An arginine projected from a helix of the target, a bacterial helix-turn-helix protein, at a site where charged side chains mingled with nonpolar ones.

Target sequence: MSQTGLGVALKTLRERRTLSLREIGQLSSVDHAYVHRLESGEKANPSPDLIEKLLRVLKPIERDAALVMWLVDHAEADSRLVEFVLNEPSITIDIFSAAAGVRHRGNARPDPATLIARIKRAFEDEDEDEDEDEDEDEDEDD

The binder was an antibody Fv, with its heavy chain (HC) and light chain (LC) each numbered sequentially.

Starting design: VH: QITLKESGPTLVKPTQTLTLTCTFSGFSLSTGYVDVSWIRQPPGKALEWLALIRGEDKKENNPSLKSRLTVTKDTSKNQVVLTMTNMDPVDTATYYCARSGFNTAFDYWGQGTLVTVSS VL: DIQMTQSPSSLSTSVGDRVTITCRASQGISNNLAWYQQKPGKAPKLLIYEASNLQSGVASRFSGSGSGTDFTFTISSLQPEDVATYFCQQAKDPPTTFGQGTKLEIK

Backbone model:
Amino acid sequence: MSQTGLGVALKTLRERRTLSLREIGQLSSVDHAYVHRLESGEKANPSPDLIEKLLRVLKPIERDAALVMWLVDHAEADSRLVEFVLNEPSITIDIFSAAAGVRHRGNARPDPATLIARIKRAFEDEDEDEDEDEDEDEDEDD
Amino acid sequence: QITLKESGPTLVKPTQTLTLTCTFSGFSLSTGYVDVSWIRQPPGKALEWLALIRGEDKKENNPSLKSRLTVTKDTSKNQVVLTMTNMDPVDTATYYCARSGFNTAFDYWGQGTLVTVSS
Amino acid sequence: DIQMTQSPSSLSTSVGDRVTITCRASQGISNNLAWYQQKPGKAPKLLIYEASNLQSGVASRFSGSGSGTDFTFTISSLQPEDVATYFCQQAKDPPTTFGQGTKLEIK
């Protein structure tokens, strides 16, 4: 079982609160064995009510709450990207979701920092006074 | 940009029902991780939390005022409505709407509206 | 309900001075405490959340500390624009409750 983006997010947020699996289970009224399975990637597709119970205990900031809710519906998200973004609170949910949606073909996936930098550049208005040719090596979307 | 603004009457007579509307922009209640709360402040006194609404089905009222308060929403208009029955002069206060996430820290507030209850 | 008691109720001090305001909860709230600034005729402004985290866009001279029942808010070097009333808030258990406020003035 490989760890999912949701699993990484839940584990990271729980550890930031210095909570054991037993402690979050008791405080949220969610079975701690089930929390363990979510974190390990053994279980997916938790109910919205279950996620809300966890988030009420974890008390994430708005960006991290949005990230968790998005990950519930996107089991395929790269856990390395999720871990990177969780440690970078300035990265908006819009930039994260755009980065998570990039397809990679045949080659090694770029590291999260490189991918985020490419997405940020694509989101910014570029000054027309900078007459630069488009020679960026961005991955093509299918 | 996130904004909130309260609207409604500024003068209410005792026993009447107060209806206040909070109109907001820059965020949505449908995501389920943002609350809009009503909070009041009598002149010269501490803030008192009244009620919140979150998502479609989650509402909470301050138990000290329980049956007097109703909070509803209209997602298509980005509005939250507070209804408070049986108003009394002790309910004279500035009424605010404010938003928070799961940490219940109110990061954005409306400007507030003073409601005076008198005959 | 969890009662929040602030001290002092008012404070008058000089520009450049260090300001300390305390807040005590009637029971343990871990780090679930926020601090607000309120100027006359204005809504509160969030300064500190979770006892010690500075809200985005808030000046670094503001800080908070504490856990459990005893909390401290500090302005390291008072500025003229800091004249306001300051409130704490417990965010652990509903209903969320606020301190009575500390009015800060400049001599």
């Amino acid at each position: 079982m490989s760890q999912t983006g949701l699993g990484v997010a839940l584990k990271t947020l729980r550890e930031r609160r210095t909570l054991s699996l037993r402690e979050i289970g008791q405080l949220s009224s969610v079975d701690h064995a089930y929390v363990h399975r979510l974190e390990s990637g053994e279980k997916a597709n938790p109910s919205p009510d279950l996620i809300e119970k966890l988030l009420r205990v974890l008390k994430p900031i708005e960006r991290d709450a949005a990230l968790v809710m998005w990950l519930v519906d996107h089991a395929e998200a790269d856990s390395r990207l999720v871990e990177f973004v969780l440690n970078e609170p300035s990265i908006t949910i819009d930039i994260f979701s755009a980065a998570a949606g990039v397809r990679h073909r045949g080659n090694a996936r770029p590291d999260p920092a490189t991918l985020i930098a490419r997405i940020k550049r694509a989101f910014e208005d570029e000054d027309e006074d900078e007459d630069e040719d488009e020679d960026e090596d961005e991955d093509e979307d299918d | 940009q996130i904004t909130l603004k309260e609207s409604g009457p500024t003068l209410v007579k005792p026993t009447q029902t107060l209806t206040l509307t909070c109109t907001f922009s820059g965020f949505s209640l449908s995501t389920g991780y943002v609350d809009v709360s009503w909070i009041r402040q009598p002149p010269g006194k501490a803030l008192e939390w009244l009620a919140l609404i979150r998502g479609e089905d989650k509402k909470e009222n301050n138990p000290s005022l329980k049956s007097r308060l109703t909070v509803t929403k209209d997602t298509s208009k980005n509005q939250v409505v507070l209804t408070m029955t049986n108003m009394d002069p002790v309910d004279t206060a500035t009424y605010y709407c404010a938003r928070s996430g799961f940490n219940t820290a109110f990061d954005y507030w409306g400007q507030g509206t003073l409601v005076t209850v008198s005959s | 309900d969890i009662q929040m008691t602030q001290s002092p109720s008012s404070l008058s001090t000089s520009v450049g001075d260090r300001v300390t305001i305390t807040c005590r909860a009637s029971q343990g709230i871990s780090n679930n405490l926020a601090w607000y600034q309120q100027k006359p005729g204005k809504a509160p402004k969030l300064l500190i959340y979770e006892a010690s985290n500075l809200q985005s866009g808030v000046a670094s001279r503001f800080s908070g500390s504490g856990s459990g029942t005893d909390f401290t808010f500090t302005i390291s070097s008072l500025q003229p624009e800091d004249v306001a009333t300051y409130f704490c808030q417990q965010a652990k258990d509903p209903p969320t409750t606020f301190g009575q406020g500390t009015k800060l003035e400049i001599k």

All structures and binding outcomes were predictions drawn from modelled interfaces, and none was measured.

## Trial 1

HC F102->Y, HC N103->S and LC K92->Y were combined. In CDR-H3, F102 had packed against target L55, R56, K59, P60 and A65, while N103 and the CDR-L3 lysine had grazed target K59. The predicted binding call was a large loss relative to the start. No reliable pose emerged, and no single mutation could be blamed.

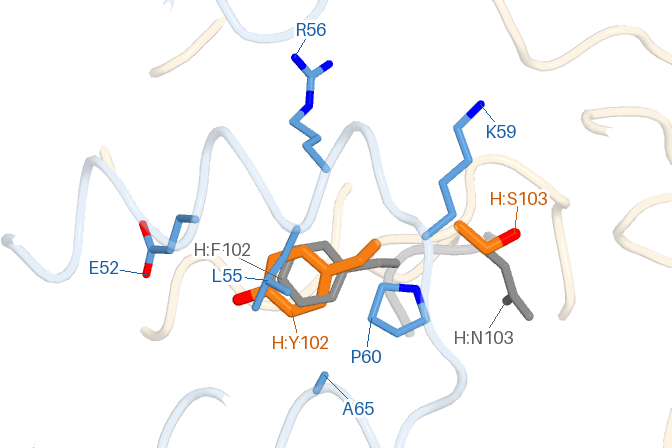
HC F102->Y and HC N103->S (old side chains gray, new orange) are shown with target E52, L55, R56, K59, P60 and A65 (blue). Each close-up shows one of several predicted models, with close polar atoms joined by dashes; some don't hold up in repeat predictions, and the text doesn't count them.

## Trial 2

HC F102->Y was made alone, adding a hydroxyl to the ring lying against target L55, R56, K59, P60 and A65. The model expected binding to rise sharply, and this became the running best. Tyrosine kept that packing and hydrogen-bonded to target E52, while HC D35 gained a salt bridge with target R56. The hydroxyl probably anchored an already well-fitted ring, which implicated one or both accompanying mutations in the previous loss.

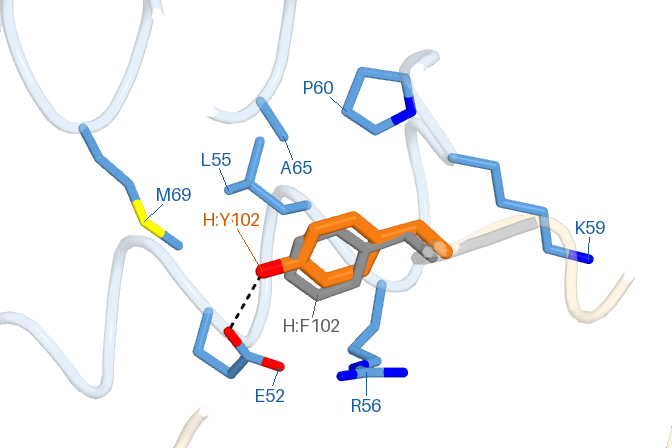
HC F102->Y is shown with target E52, L55, R56, K59, P60 and A65.

## Trial 3

HC K58->R changed a CDR-H2 residue with no persistent target contact. Checked in silico, it looked like a severe downgrade. The complex could not be modelled with confidence, and the contacts did not explain why so conservative a change mattered.

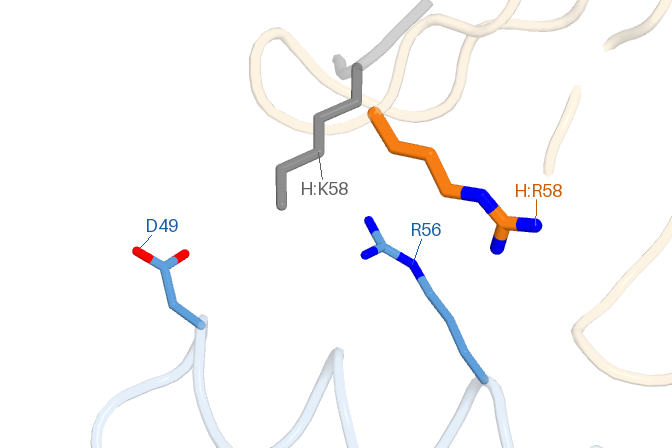
HC K58->R is shown with target D49 and R56.

## Trial 4

HC Y33->F removed the hydroxyl from a CDR-H1 ring resting on target E62, A65, A66 and M69. The predicted outcome for binding was a decline. Phenylalanine lost the M69 contact but kept the others, suggesting that the ring covered this patch less fully in this background.

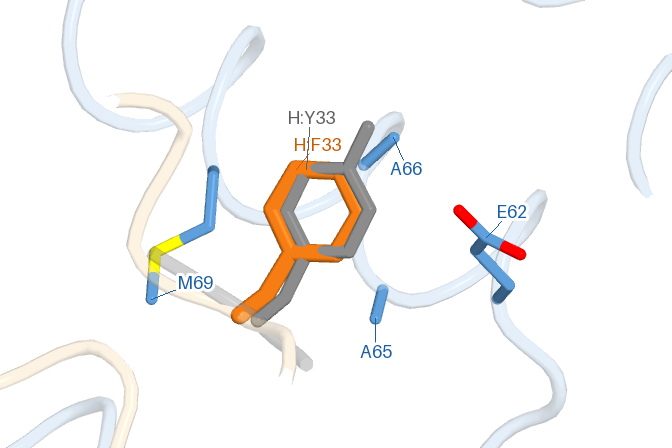
HC Y33->F is shown with target E62, A65, A66 and M69.

## Trial 5

HC Y102->Q replaced the ring that bonded to target E52 and lay against L55, R56, K59, P60 and A65. The computed binding call was a large loss. No dependable pose was found. Glutamine could offer hydrogen bonds, but probably lacked the broad, rigid surface needed here.

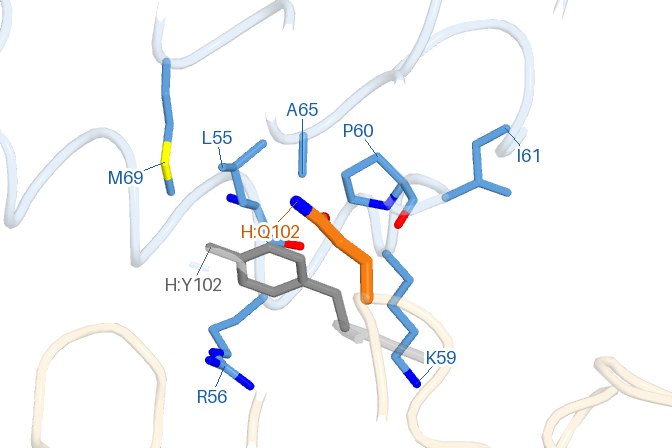
HC Y102->Q is overlaid on the earlier pose, with target L55, R56, K59, P60 and A65.

## Trial 6

HC R54->D, HC E56->N and HC R99->E were combined. In CDR-H2, R54 had lain against the like-charged target R56, while E56 had formed a salt bridge with it and touched target E52. R99 in CDR-H3 had paired with target E62. The model expected binding to fall steeply. The binder could not be placed reliably; breaking salt bridges may have outweighed any relief of repulsion, though the mutations were not tested separately.

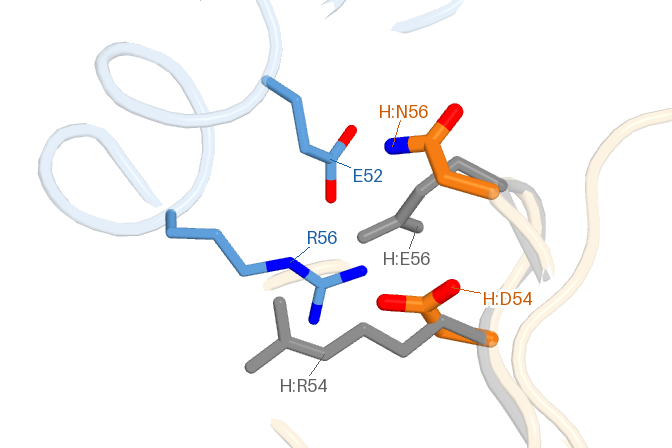
HC R54->D and HC E56->N are overlaid on the earlier pose, with target E52 and R56.

## Trial 7

LC N53->R lengthened a CDR-L2 side chain that had made no lasting contact. In silico, it looked like an upgrade, and it joined HC Y102 in the running best. The arginine lay against target R16, where added packing perhaps outweighed charge repulsion. HC Y102 gained a backbone hydrogen bond with target P60 and HC V34 reached target E62. HC D107 no longer sat near the like-charged E62, although HC D35 lost its salt bridge.

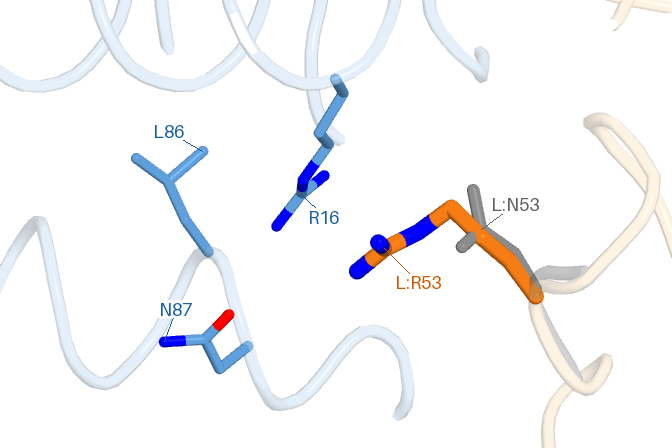
LC N53->R is shown with target R16, L86 and N87, the old binder overlaid on the new pose.

## Trial 8

LC N31->D altered a CDR-L1 amide that had hydrogen-bonded to target R17 and the backbone of target R16. The modelled outcome for binding was a large decline. Aspartate formed a salt bridge with R17 but lost the backbone bond. In this background, the new charge apparently failed to compensate.

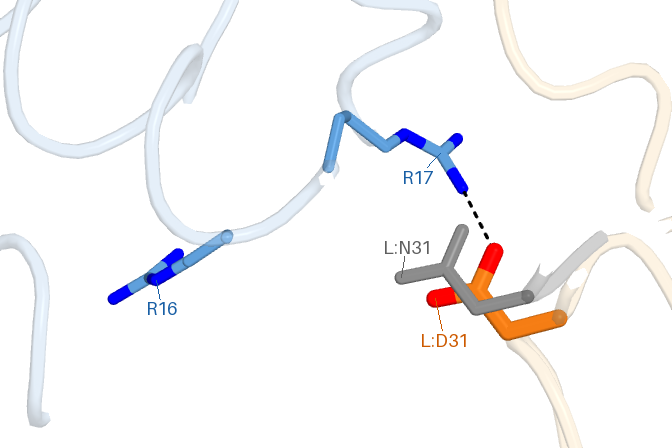
LC N31->D is shown with target R16 and R17.

## Trial 9

HC Y102->R, LC N31->H and LC Y49->N came together. Y102 had bonded to target E52 and P60 amid extensive packing, N31 had bonded to target R16 and R17, and framework Y49 had rested on target I61. The predicted binding call was a large loss. No convincing pose resulted. Lost aromatic packing was a plausible cause, but individual effects were unresolved.

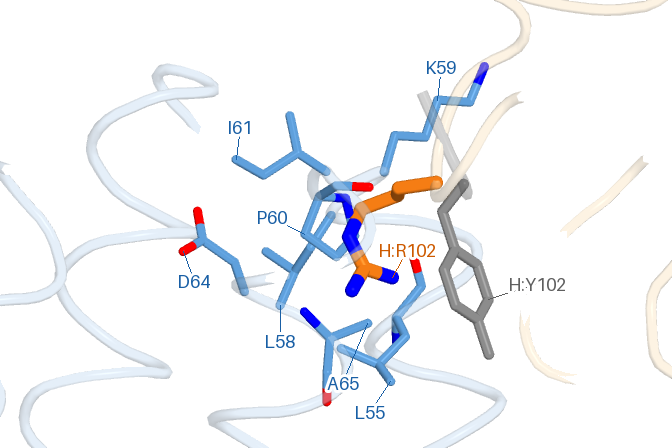
HC Y102->R is overlaid on the earlier pose, with target L55, K59, P60, I61 and A65.

## Trial 10

HC G55->R, LC N31->D and LC N32->D were combined. G55 in CDR-H2 had lacked a stable contact; both CDR-L1 asparagines had hydrogen-bonded to target R17, and N31 also to the target R16 backbone. The model expected binding to rise, and all three entered the running best.

HC R55 formed a salt bridge with target E52, LC D31 with target R17, and LC D32 with target R17 and K59. HC D35 also regained its bridge to target R56. Charge complementarity probably helped, but no mutation could be credited individually, and LC D31 alone had fared poorly.

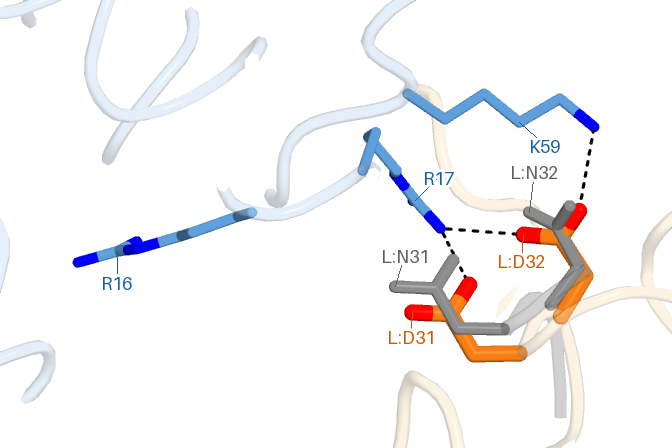
LC N31->D and LC N32->D are shown with target R16, R17 and K59.

## Trial 11

LC D32->E extended the acid that bridged target R17 and K59. Checked in silico, it looked like a wash, and aspartate was retained. Glutamate paired only with K59, while HC Y102 lost contact with target A65 and HC N103 lost its backbone bond to target P60. An acid reaching K59 may have been sufficient.

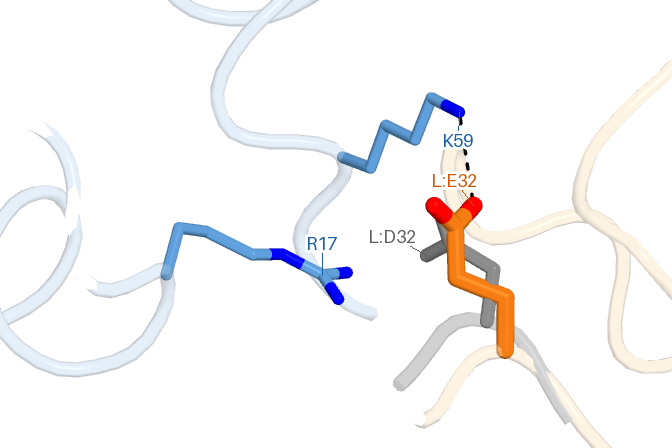
LC D32->E is shown with target R17 and K59.

## Trial 12

HC Y33->I put a branched side chain in place of the ring on target A65, A66 and M69. The predicted outcome for binding was a steep decline. Isoleucine touched the same residues, but HC F27 and V34 lost target E62, and HC Y102 lost its backbone bond to target P60. Despite some new contacts elsewhere, the altered shape seemed to unsettle the neighbouring loops.

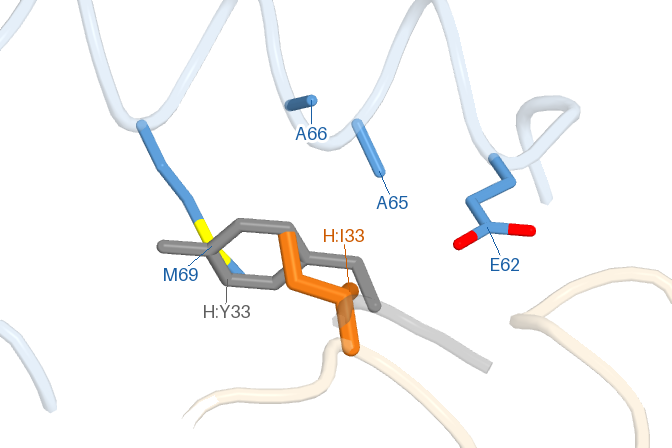
HC Y33->I is shown with target E62, A65, A66 and M69.

## Trial 13

HC N103->Q lengthened a CDR-H3 residue that touched target K59 and shared a backbone hydrogen bond with target P60. The computed binding call was a large loss. Glutamine contacted target K59, P60 and I61, but the backbone bonds from HC positions 102 and 103 disappeared, as did the LC D31 salt bridge. The extra length may have displaced the loop.

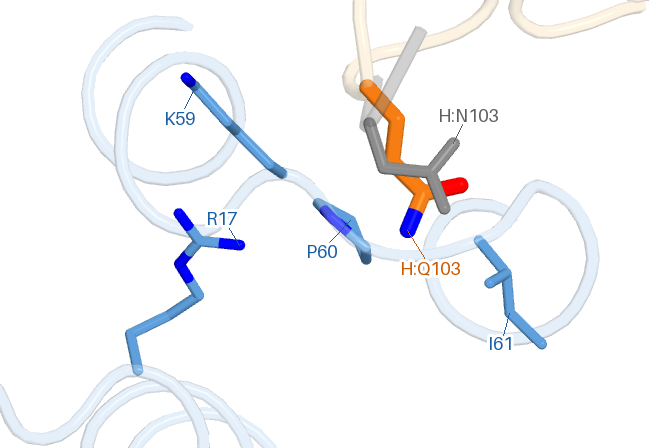
HC N103->Q is shown with target R17, K59, P60 and I61.

## Trial 14

HC Y33->F was repeated on the current running best, where tyrosine touched target A65, A66 and M69. The model expected binding to hold, and tyrosine stayed. This time phenylalanine preserved the packing, including M69, suggesting that the hydroxyl was dispensable when an aromatic ring still covered the patch.

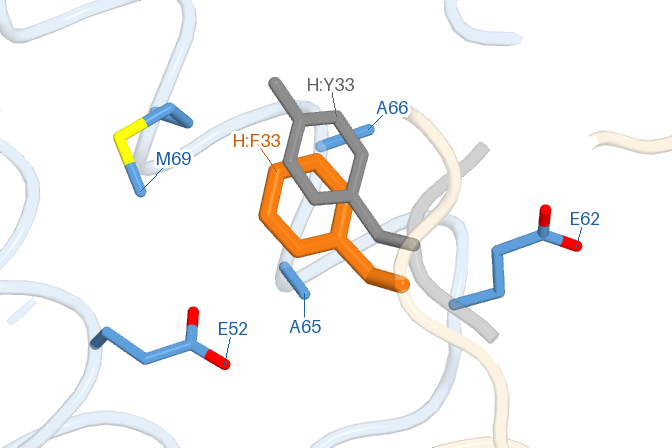
HC Y33->F is shown with target E52, E62, A65, A66 and M69.

## Overall best and site preferences

The overall best came from trial 10 and was predicted to bind far better than the start. It carried HC G55->R, HC F102->Y, LC N31->D, LC N32->D and LC N53->R.

Final design: VH: QITLKESGPTLVKPTQTLTLTCTFSGFSLSTGYVDVSWIRQPPGKALEWLALIRREDKKENNPSLKSRLTVTKDTSKNQVVLTMTNMDPVDTATYYCARSGYNTAFDYWGQGTLVTVSS VL: DIQMTQSPSSLSTSVGDRVTITCRASQGISDDLAWYQQKPGKAPKLLIYEASRLQSGVASRFSGSGSGTDFTFTISSLQPEDVATYFCQQAKDPPTTFGQGTKLEIK

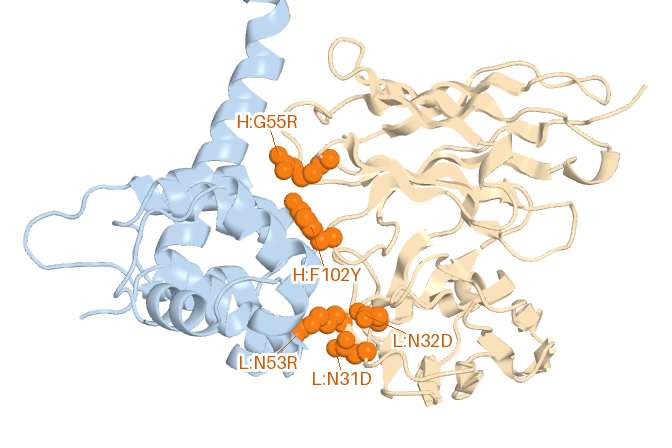
The final complex is shown with the target pale blue, the binder pale orange and side chains differing from the start as orange spheres.

The predictions favored an aromatic core. Tyrosine at HC 102 packed among target L55, R56, K59, P60 and A65 while bonding to E52, and asparagine at HC 103 allowed backbone pairing with target P60. HC 33 suited a ring, most consistently tyrosine, over target A65, A66 and M69.

Around this core, they favored arginine at LC 53 against target R16 and, as a set, arginine at HC 55 facing target E52 with acids at LC 31 and 32 facing target R17 and K59. They disfavored nonaromatic replacements at HC 33 or 102, glutamine at HC 103, arginine at HC 58, aspartate at LC 31 on its own, and the combined charge changes at HC 54, 56 and 99.